# Substitutions at the interface of a nanobody and a DUF6894 protein

The target is a DUF6894 family protein from *Methylobacterium*, or possibly one domain of it: MPGWPGPSRPETVAVARYFFEIENGGLHRDDTGAECRDLDEVRAIAVRTLTGIAAEEAVLHDRHTIAVAVRDAAGTSVLDVTLTLTAAWSRRPEA

The starting binder is a 113-residue nanobody: DVQLVESGGGLVQPGGSLRLSCAASESIFNFFSMAWYRQGPGEQRELVAVIRYNGRTNYADSVKGRFTISRDNAKNMVYLLMSNLRPEDTAVYYCNRRLFGPWGQGTQVTVSS

Predicted complex (target, then binder):
Amino acid sequence: MPGWPGPSRPETVAVARYFFEIENGGLHRDDTGAECRDLDEVRAIAVRTLTGIAAEEAVLHDRHTIAVAVRDAAGTSVLDVTLTLTAAWSRRPEA
Amino acid sequence: DVQLVESGGGLVQPGGSLRLSCAASESIFNFFSMAWYRQGPGEQRELVAVIRYNGRTNYADSVKGRFTISRDNAKNMVYLLMSNLRPEDTAVYYCNRRLFGPWGQGTQVTVSS
């Protein structure tokens, strides 16, 4: 969004609370949430959560899908991120 | 810069108990798997306990049944309750996200008569 911020910015830091629902073979609701300064931070948390879970779990499977749905305090959807790992051997190791 | 601070270590007799604390500076850590590691004199750092974002826990065989990892996301805290301590539990204990660095200074636990 070009041209922002305007010439007169307030000193107040705008922090809002966002809730990160995780889908990973089952639903995990986020009752606590996280305060974020902007949408870049929201996205960073969502992606870091997905990659962190994947690092622990994806090495064991040829296919793994993890999703995060982010909502604001009003319940409005803000961001949906999905991470899918698919591994396929170019040649069968046993053949 | 400092993201995690360990505390609660000390000198304890065999059979005793301690509770270690890990204070996170930001709530972003509530969405990560958090772990306690330990490193004894001349040893490699080893994983002791893990607590996942969904509350599931895992323990090293050497501590299973004696140690309990927990978290309080409202306070950005992770805990390790250590019971029935043995001399072989003597180590510096570290709290961190699983699979990531860097490491803090840790908290020393010494189990000795």
């Amino acid at each position: 969004m070009p041209g922002w911020p305007g010439p007169s910015r307030p000193e107040t830091v705008a922090v809002a609370r966002y809730f990160f629902e995780i889908e990973n073979g089952g639903l995990h609701r986020d009752d606590t949430g996280a305060e974020c300064r902007d949408l870049d931070e929201v996205r960073a948390i969502a992606v870091r959560t997905l990659t962190g879970i994947a690092a622990e779990e994806a090495v064991l499977h040829d296919r793994h899908t993890i999703a995060v749905a982010v909502r604001d305090a009003a319940g409005t959807s803000v961001l949906d991120v999905t991470l899918t790992l698919t591994a396929a051997w170019s040649r069968r190791p046993e053949a | 810069d400092v993201q995690l601070v360990e505390s609660g270590g000390g000198l304890v007799q065999p059979g005793g108990s301690l509770r270690l604390s890990c204070a996170a500076s930001e709530s972003i850590f509530n969405f990560f798997s958090m772990a306690w590691y330990r490193q004894g004199p001349g040893e490699q750092r080893e994983l002791v306990a893990v607590i996942r974002y969904n509350g599931r826990t895992n323990y090293a065989d050497s501590v299973k049944g004696r140690f309990t990892i927990s978290r309080d996301n409202a306070k950005n805290m992770v805990y390790l309750l250590m019971s029935n301590l043995r001399p072989e539990d003597t180590a510096v204990y570290y709290c961190n996200r699983r699979l990531f660095g860097p490491w803090g200074q840790g908290t020393q636990v010494t189990v000795s008569s």

The site combines a helical face of the target with neighbouring strands and loops. From the binder's CDR1, F31 lies against target F20, A34 and I45, while CDR2 reaches target I22, N24, H28, I53 and E56. CDR3 sits near target R48 and A55.

Both chains are numbered sequentially, without an antibody scheme, and each mutant is compared with its parent, the best design so far. All structures and effects on binding are computed rather than measured, and may be mistaken.

## 1. Y53H, N54R and L99R

In CDR2, binder Y53 rests against target I22, H28 and I53 and hydrogen-bonds to N24. Binder N54 also touches target H28, and L99 in CDR3 meets target A55. In the presence of Y53H, N54R and L99R, predicted binding appears diminished. The mutant has no reliable placement, so the cause is unresolved, and the starting design remains the parent.

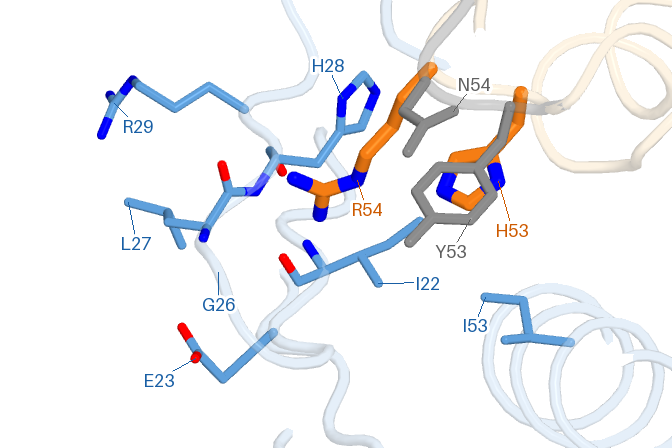
Y53H and N54R laid onto the parent's pose near target I22, H28 and I53, with old side chains gray, new ones orange and target residues blue. Throughout, dashed lines are the polar contacts of just the one model drawn; only those that persist from model to model count as bonds in the text.

## 2. N30H, R97M and F100D

Binder N30 in CDR1 grazes target T32. In CDR3, R97 lies near the similarly charged target R48, and F100 makes no lasting contact. Predicted binding strength for the N30H, R97M and F100D mutant seems higher than for the parent.

Binder H30 hydrogen-bonds to target D30 and fits against T32 and G33. Binder M97 only brushes target R48, and L99 leaves target A55. The added loop contacts and relief of charge repulsion may both help, although their effects cannot be separated. All three substitutions are carried forward.

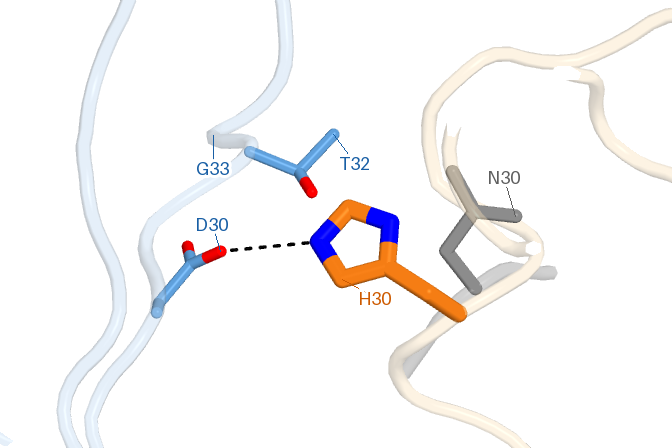
N30H beside target D30, T32 and G33.

## 3. R52K

In the new parent, R52 in CDR2 forms salt bridges with target E56 and E57. Modelled binding with R52K holds. Lysine keeps the positive charge but scarcely reaches either glutamate, which suggests that the bridges bring little net benefit. The parent is retained.

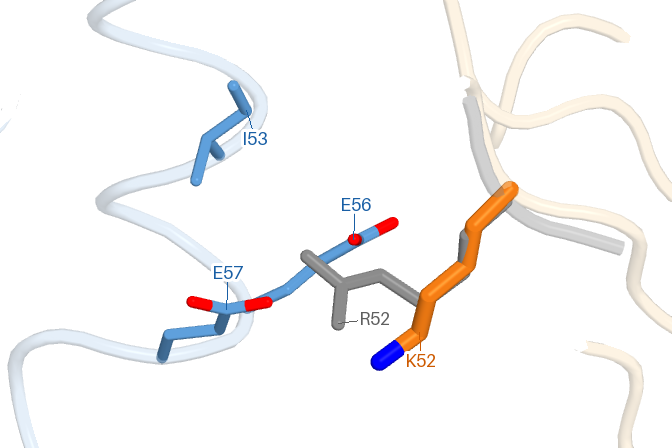
R52K near target I53, E56 and E57.

## 4. L99G

Binder L99 in CDR3 now has only a glancing contact with target R48. Against the target, L99G makes for an essentially unchanged binder in the prediction. Glycine makes no persistent contact, so the leucine side chain seems to contribute little in this pose. L99 stays.

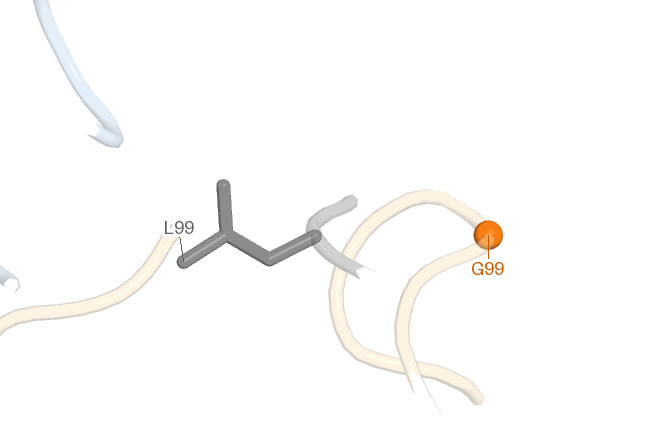
L99G with the old binder laid onto the new pose and no target residue near enough to draw.

## 5. R52I

R52I replaces the binder arginine that pairs with target E56 and E57 with a branched, nonpolar residue. Here the substitution raises predicted binding greatly.

Binder I52 lies against target E56, and the pose shifts: binder F29 takes over from F31 on target F20, A34 and I45. Glutamate offers methylene groups for packing as well as a charge, and exposed salt bridges often barely repay the cost of displacing water. The compact isoleucine may therefore let the whole interface settle more favorably. This mutant becomes the parent.

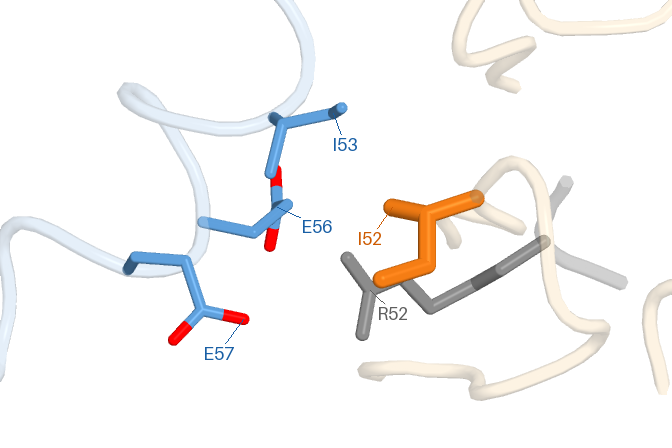
R52I near target I53, E56 and E57.

## 6. F32K, Y53F and G101Y

Binder F32 in CDR1 covers target I45, R48 and T49, while binder Y53 keeps its original contacts and G101 in CDR3 skims target R48. In the presence of F32K, Y53F and G101Y, computed binding appears sharply diminished.

No dependable pose emerges. A lysine near target R48, loss of the hydroxyl at binder position 53 and added bulk at 101 are all possible causes, and none of the substitutions is kept.

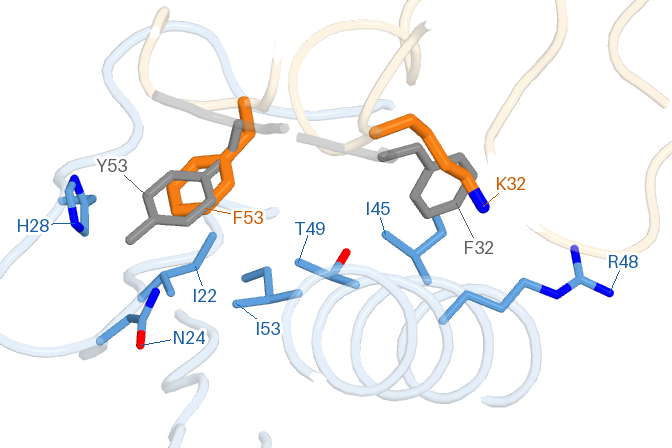
Y53F and F32K among target I22, N24, H28, I45, R48, T49 and I53.

## 7. Y53I

Y53I changes only the binder tyrosine that contacts target I22, N24, H28 and I53. Expected binding strength for this mutant seems far lower than for the parent. The complex cannot be modelled with confidence, but isoleucine plausibly replaces neither the ring's flat surface nor the hydrogen bond to target N24. Y53 is retained.

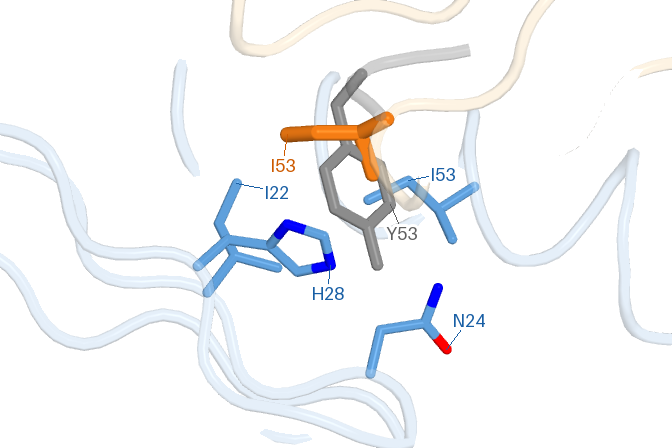
Y53I beside target I22, N24, H28 and I53.

## 8. F32T

The ring of binder F32 spans target I45, R48 and T49 on the helical face. Predicted binding with F32T worsens markedly.

The small, polar threonine only grazes target T49. Binder F31 also leaves target I22 and H28 and returns to F20, A34 and I45, while binder F29 loses target F20. F32, which is kept, may thus both cover the helix and hold CDR1 in position.

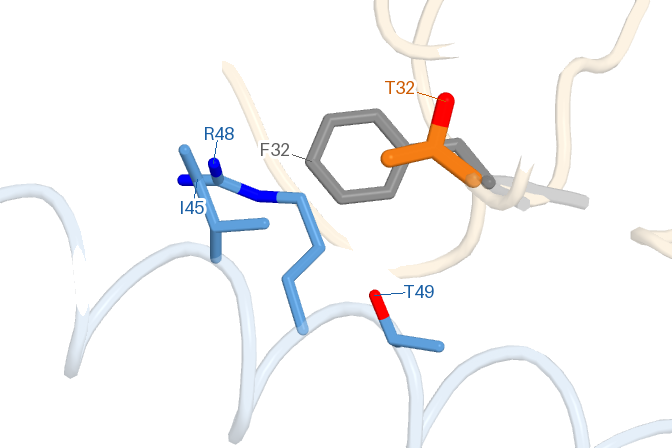
F32T facing target I45, R48 and T49.

## 9. I52L

Binder I52 rests on target E56, and I52L alters its branching without changing its size. Against the target, this makes for a worse predicted binder.

L52 touches both target E56 and E57, yet binder F31 moves back to target F20, A34 and I45. Binder F29 loses target F20, and H30 loses target G33. Side-chain shape at position 52 apparently influences how CDR1 sits, and isoleucine stays.

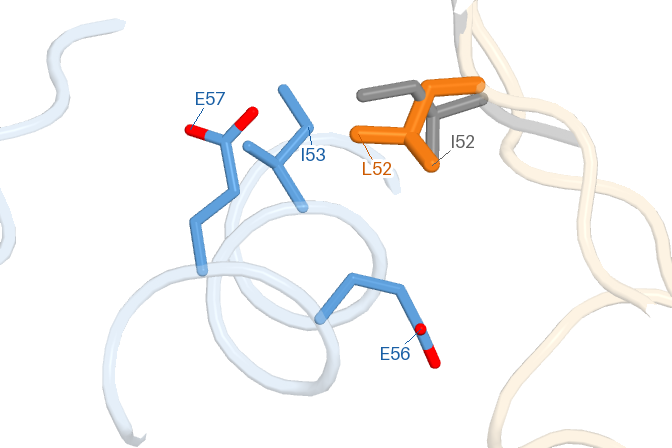
I52L near target I53, E56 and E57.

## 10. F29S, V50T and Y53W

Binder F29 in CDR1 occupies the nonpolar patch of target F20, A34 and I45. In CDR2, V50 touches target E56, and Y53 sits among target I22, N24, H28 and I53. Here F29S, V50T and Y53W together lower computed binding steeply.

Without a trustworthy pose, the explanation is tentative: serine may leave the patch uncovered, and tryptophan may be too large for the tyrosine's place. The parent stands.

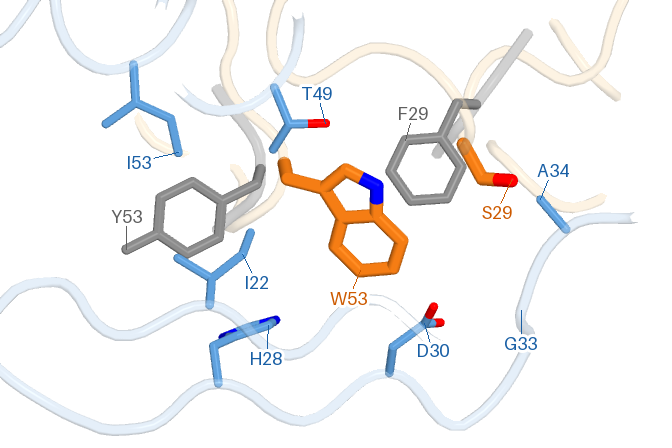
Y53W and F29S laid onto the parent's pose near target I22, H28, A34 and I53.

## 11. Y53R, N54F and D100E

Binder Y53 lies against target I22, H28 and I53, and its neighbour N54 just reaches target H28. Binder D100 has a backbone hydrogen bond with target R48. In the presence of Y53R, N54F and D100E, modelled binding appears greatly diminished.

The mutant cannot be placed reliably and is set aside. Given mutant 7, losing the tyrosine could suffice, although the other substitutions may contribute.

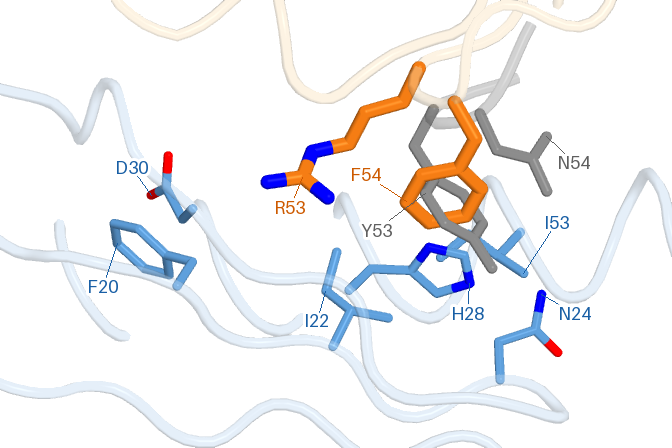
Y53R and N54F near target F20, I22, N24, H28, D30 and I53.

## 12. H30I

Binder H30 hydrogen-bonds to target D30 and lies along T32 and G33 in the same loop. Predicted binding strength for the H30I mutant seems much lower than for the parent.

Isoleucine touches target D30, but its side chain cannot hydrogen-bond, and binder F32 loses target T49. This polar loop probably suits a polar partner, so histidine is kept.

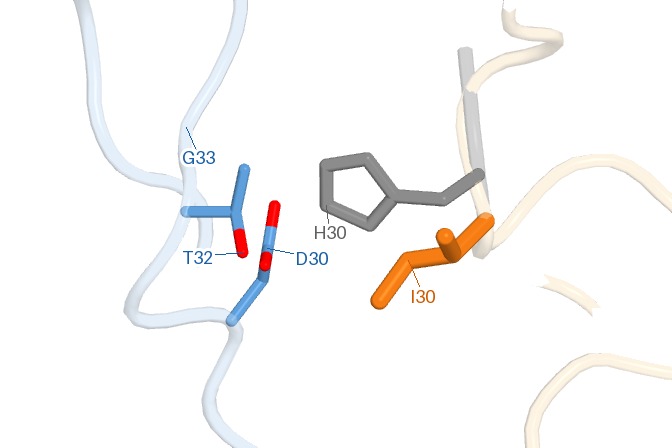
H30I beside target D30, T32 and G33.

## 13. F32I

F32I puts an aliphatic side chain in place of the binder ring that covers target I45, R48 and T49. Computed binding with F32I worsens.

Of those partners, I32 keeps only R48, and binder F31 again slips from target I22 and H28 to F20 and A34. A new salt bridge between binder D1 and target R37 does not make up the difference. The loss is milder than with threonine, suggesting that nonpolar character helps but the ring's breadth also matters. F32 remains.

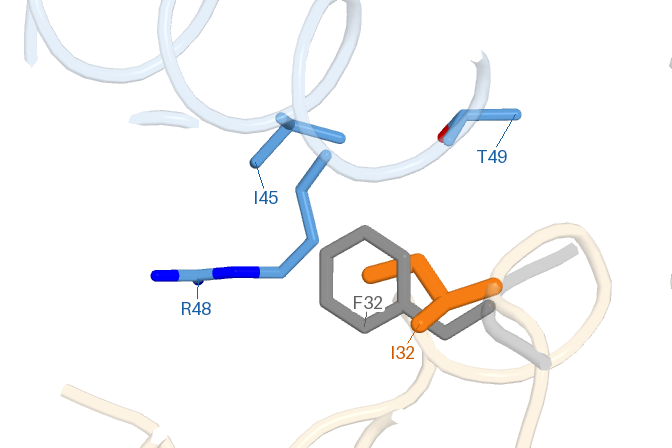
F32I facing target I45, R48 and T49.

## 14. V50L, I52L and R56Y

In CDR2, binder V50 and I52 both contact target E56, and binder R56 forms a salt bridge with target E57. Against the target, V50L, I52L and R56Y are predicted to make a far worse binder.

Both leucines still touch target E56, but Y56 finds no stable partner. Binder S33 loses its packing and hydrogen bond to target G52, and binder N58 its hydrogen bond to target E56. The drop exceeds that for I52L alone, so crowding at position 50 or the missing salt bridge may add to it. The parent is unchanged.

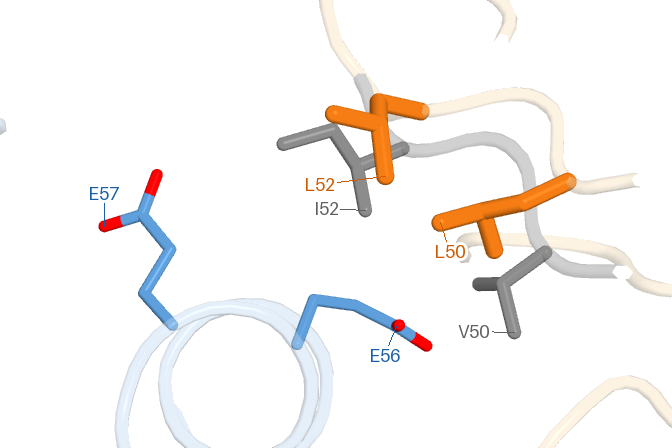
I52L and V50L beside target E56 and E57.

## 15. Y53K

Y53K introduces a flexible, charged side chain where the binder's tyrosine meets target I22, N24, H28 and I53. Here the substitution lowers expected binding severely. No convincing pose is found, but a charge would plausibly be costly beside the target's isoleucines. The substitution is not kept.

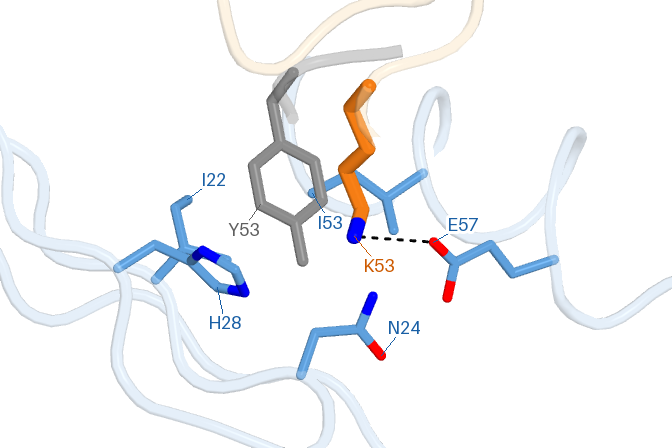
Y53K near target I22, N24, H28, I53 and E57.

## 16. Y53V

Y53V shortens the binder residue that bridges target I22, H28 and I53 and hydrogen-bonds to N24. In its presence, predicted binding appears strongly diminished. The placement is again uncertain. As with isoleucine, a nonpolar side chain without tyrosine's reach or hydroxyl seems insufficient, and the parent is retained.

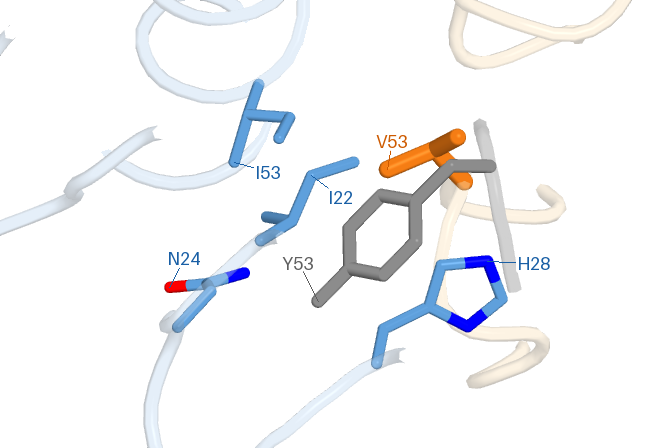
Y53V beside target I22, N24, H28 and I53.

## The resulting design and the target's preferences

The best design is mutant 5, which carries N30H, R52I, R97M and F100D: DVQLVESGGGLVQPGGSLRLSCAASESIFHFFSMAWYRQGPGEQRELVAVIIYNGRTNYADSVKGRFTISRDNAKNMVYLLMSNLRPEDTAVYYCNMRLDGPWGQGTQVTVSS

It is predicted to bind far better than the starting nanobody, and its interface is modelled with moderate confidence.

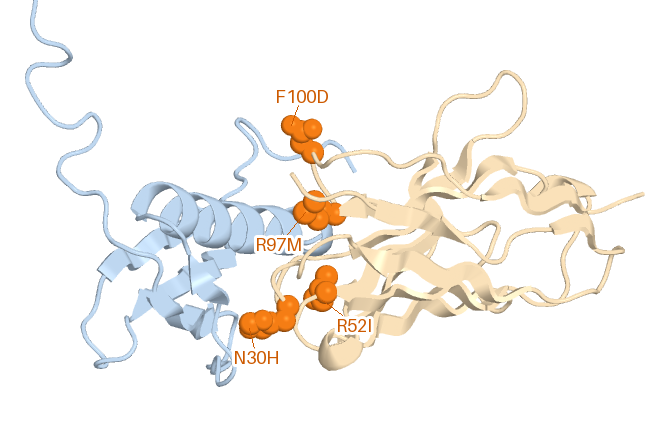
The whole final complex, with the target pale blue, the binder pale orange and side chains that differ from the start as orange spheres.

In the binder's CDR1, the predictions favor a run of aromatic residues. F29 covers target F20, A34 and I45, F31 lies against target I22 and H28, and F32 spans target I45, R48 and T49. At position 30 they favor histidine, which can hydrogen-bond to target D30.

In CDR2 they favor tyrosine at 53, although its aromatic replacements appear only alongside other substitutions. At 52, isoleucine is preferred to leucine or a positive charge, despite the acidic neighbours. Polar contacts with those glutamates come from elsewhere: binder R56 pairs with target E57, and binder N58 and R98 with target E56. The evidence in CDR3 is less direct, but it is consistent with an uncharged residue at 97 beside target R48.

The changes to avoid, on these predictions, are aliphatic or positively charged residues at binder position 53, smaller side chains at 32 and a nonpolar replacement at 30. Even a conservative substitution is disfavored when it moves F29 off target F20, whatever contacts it gains elsewhere.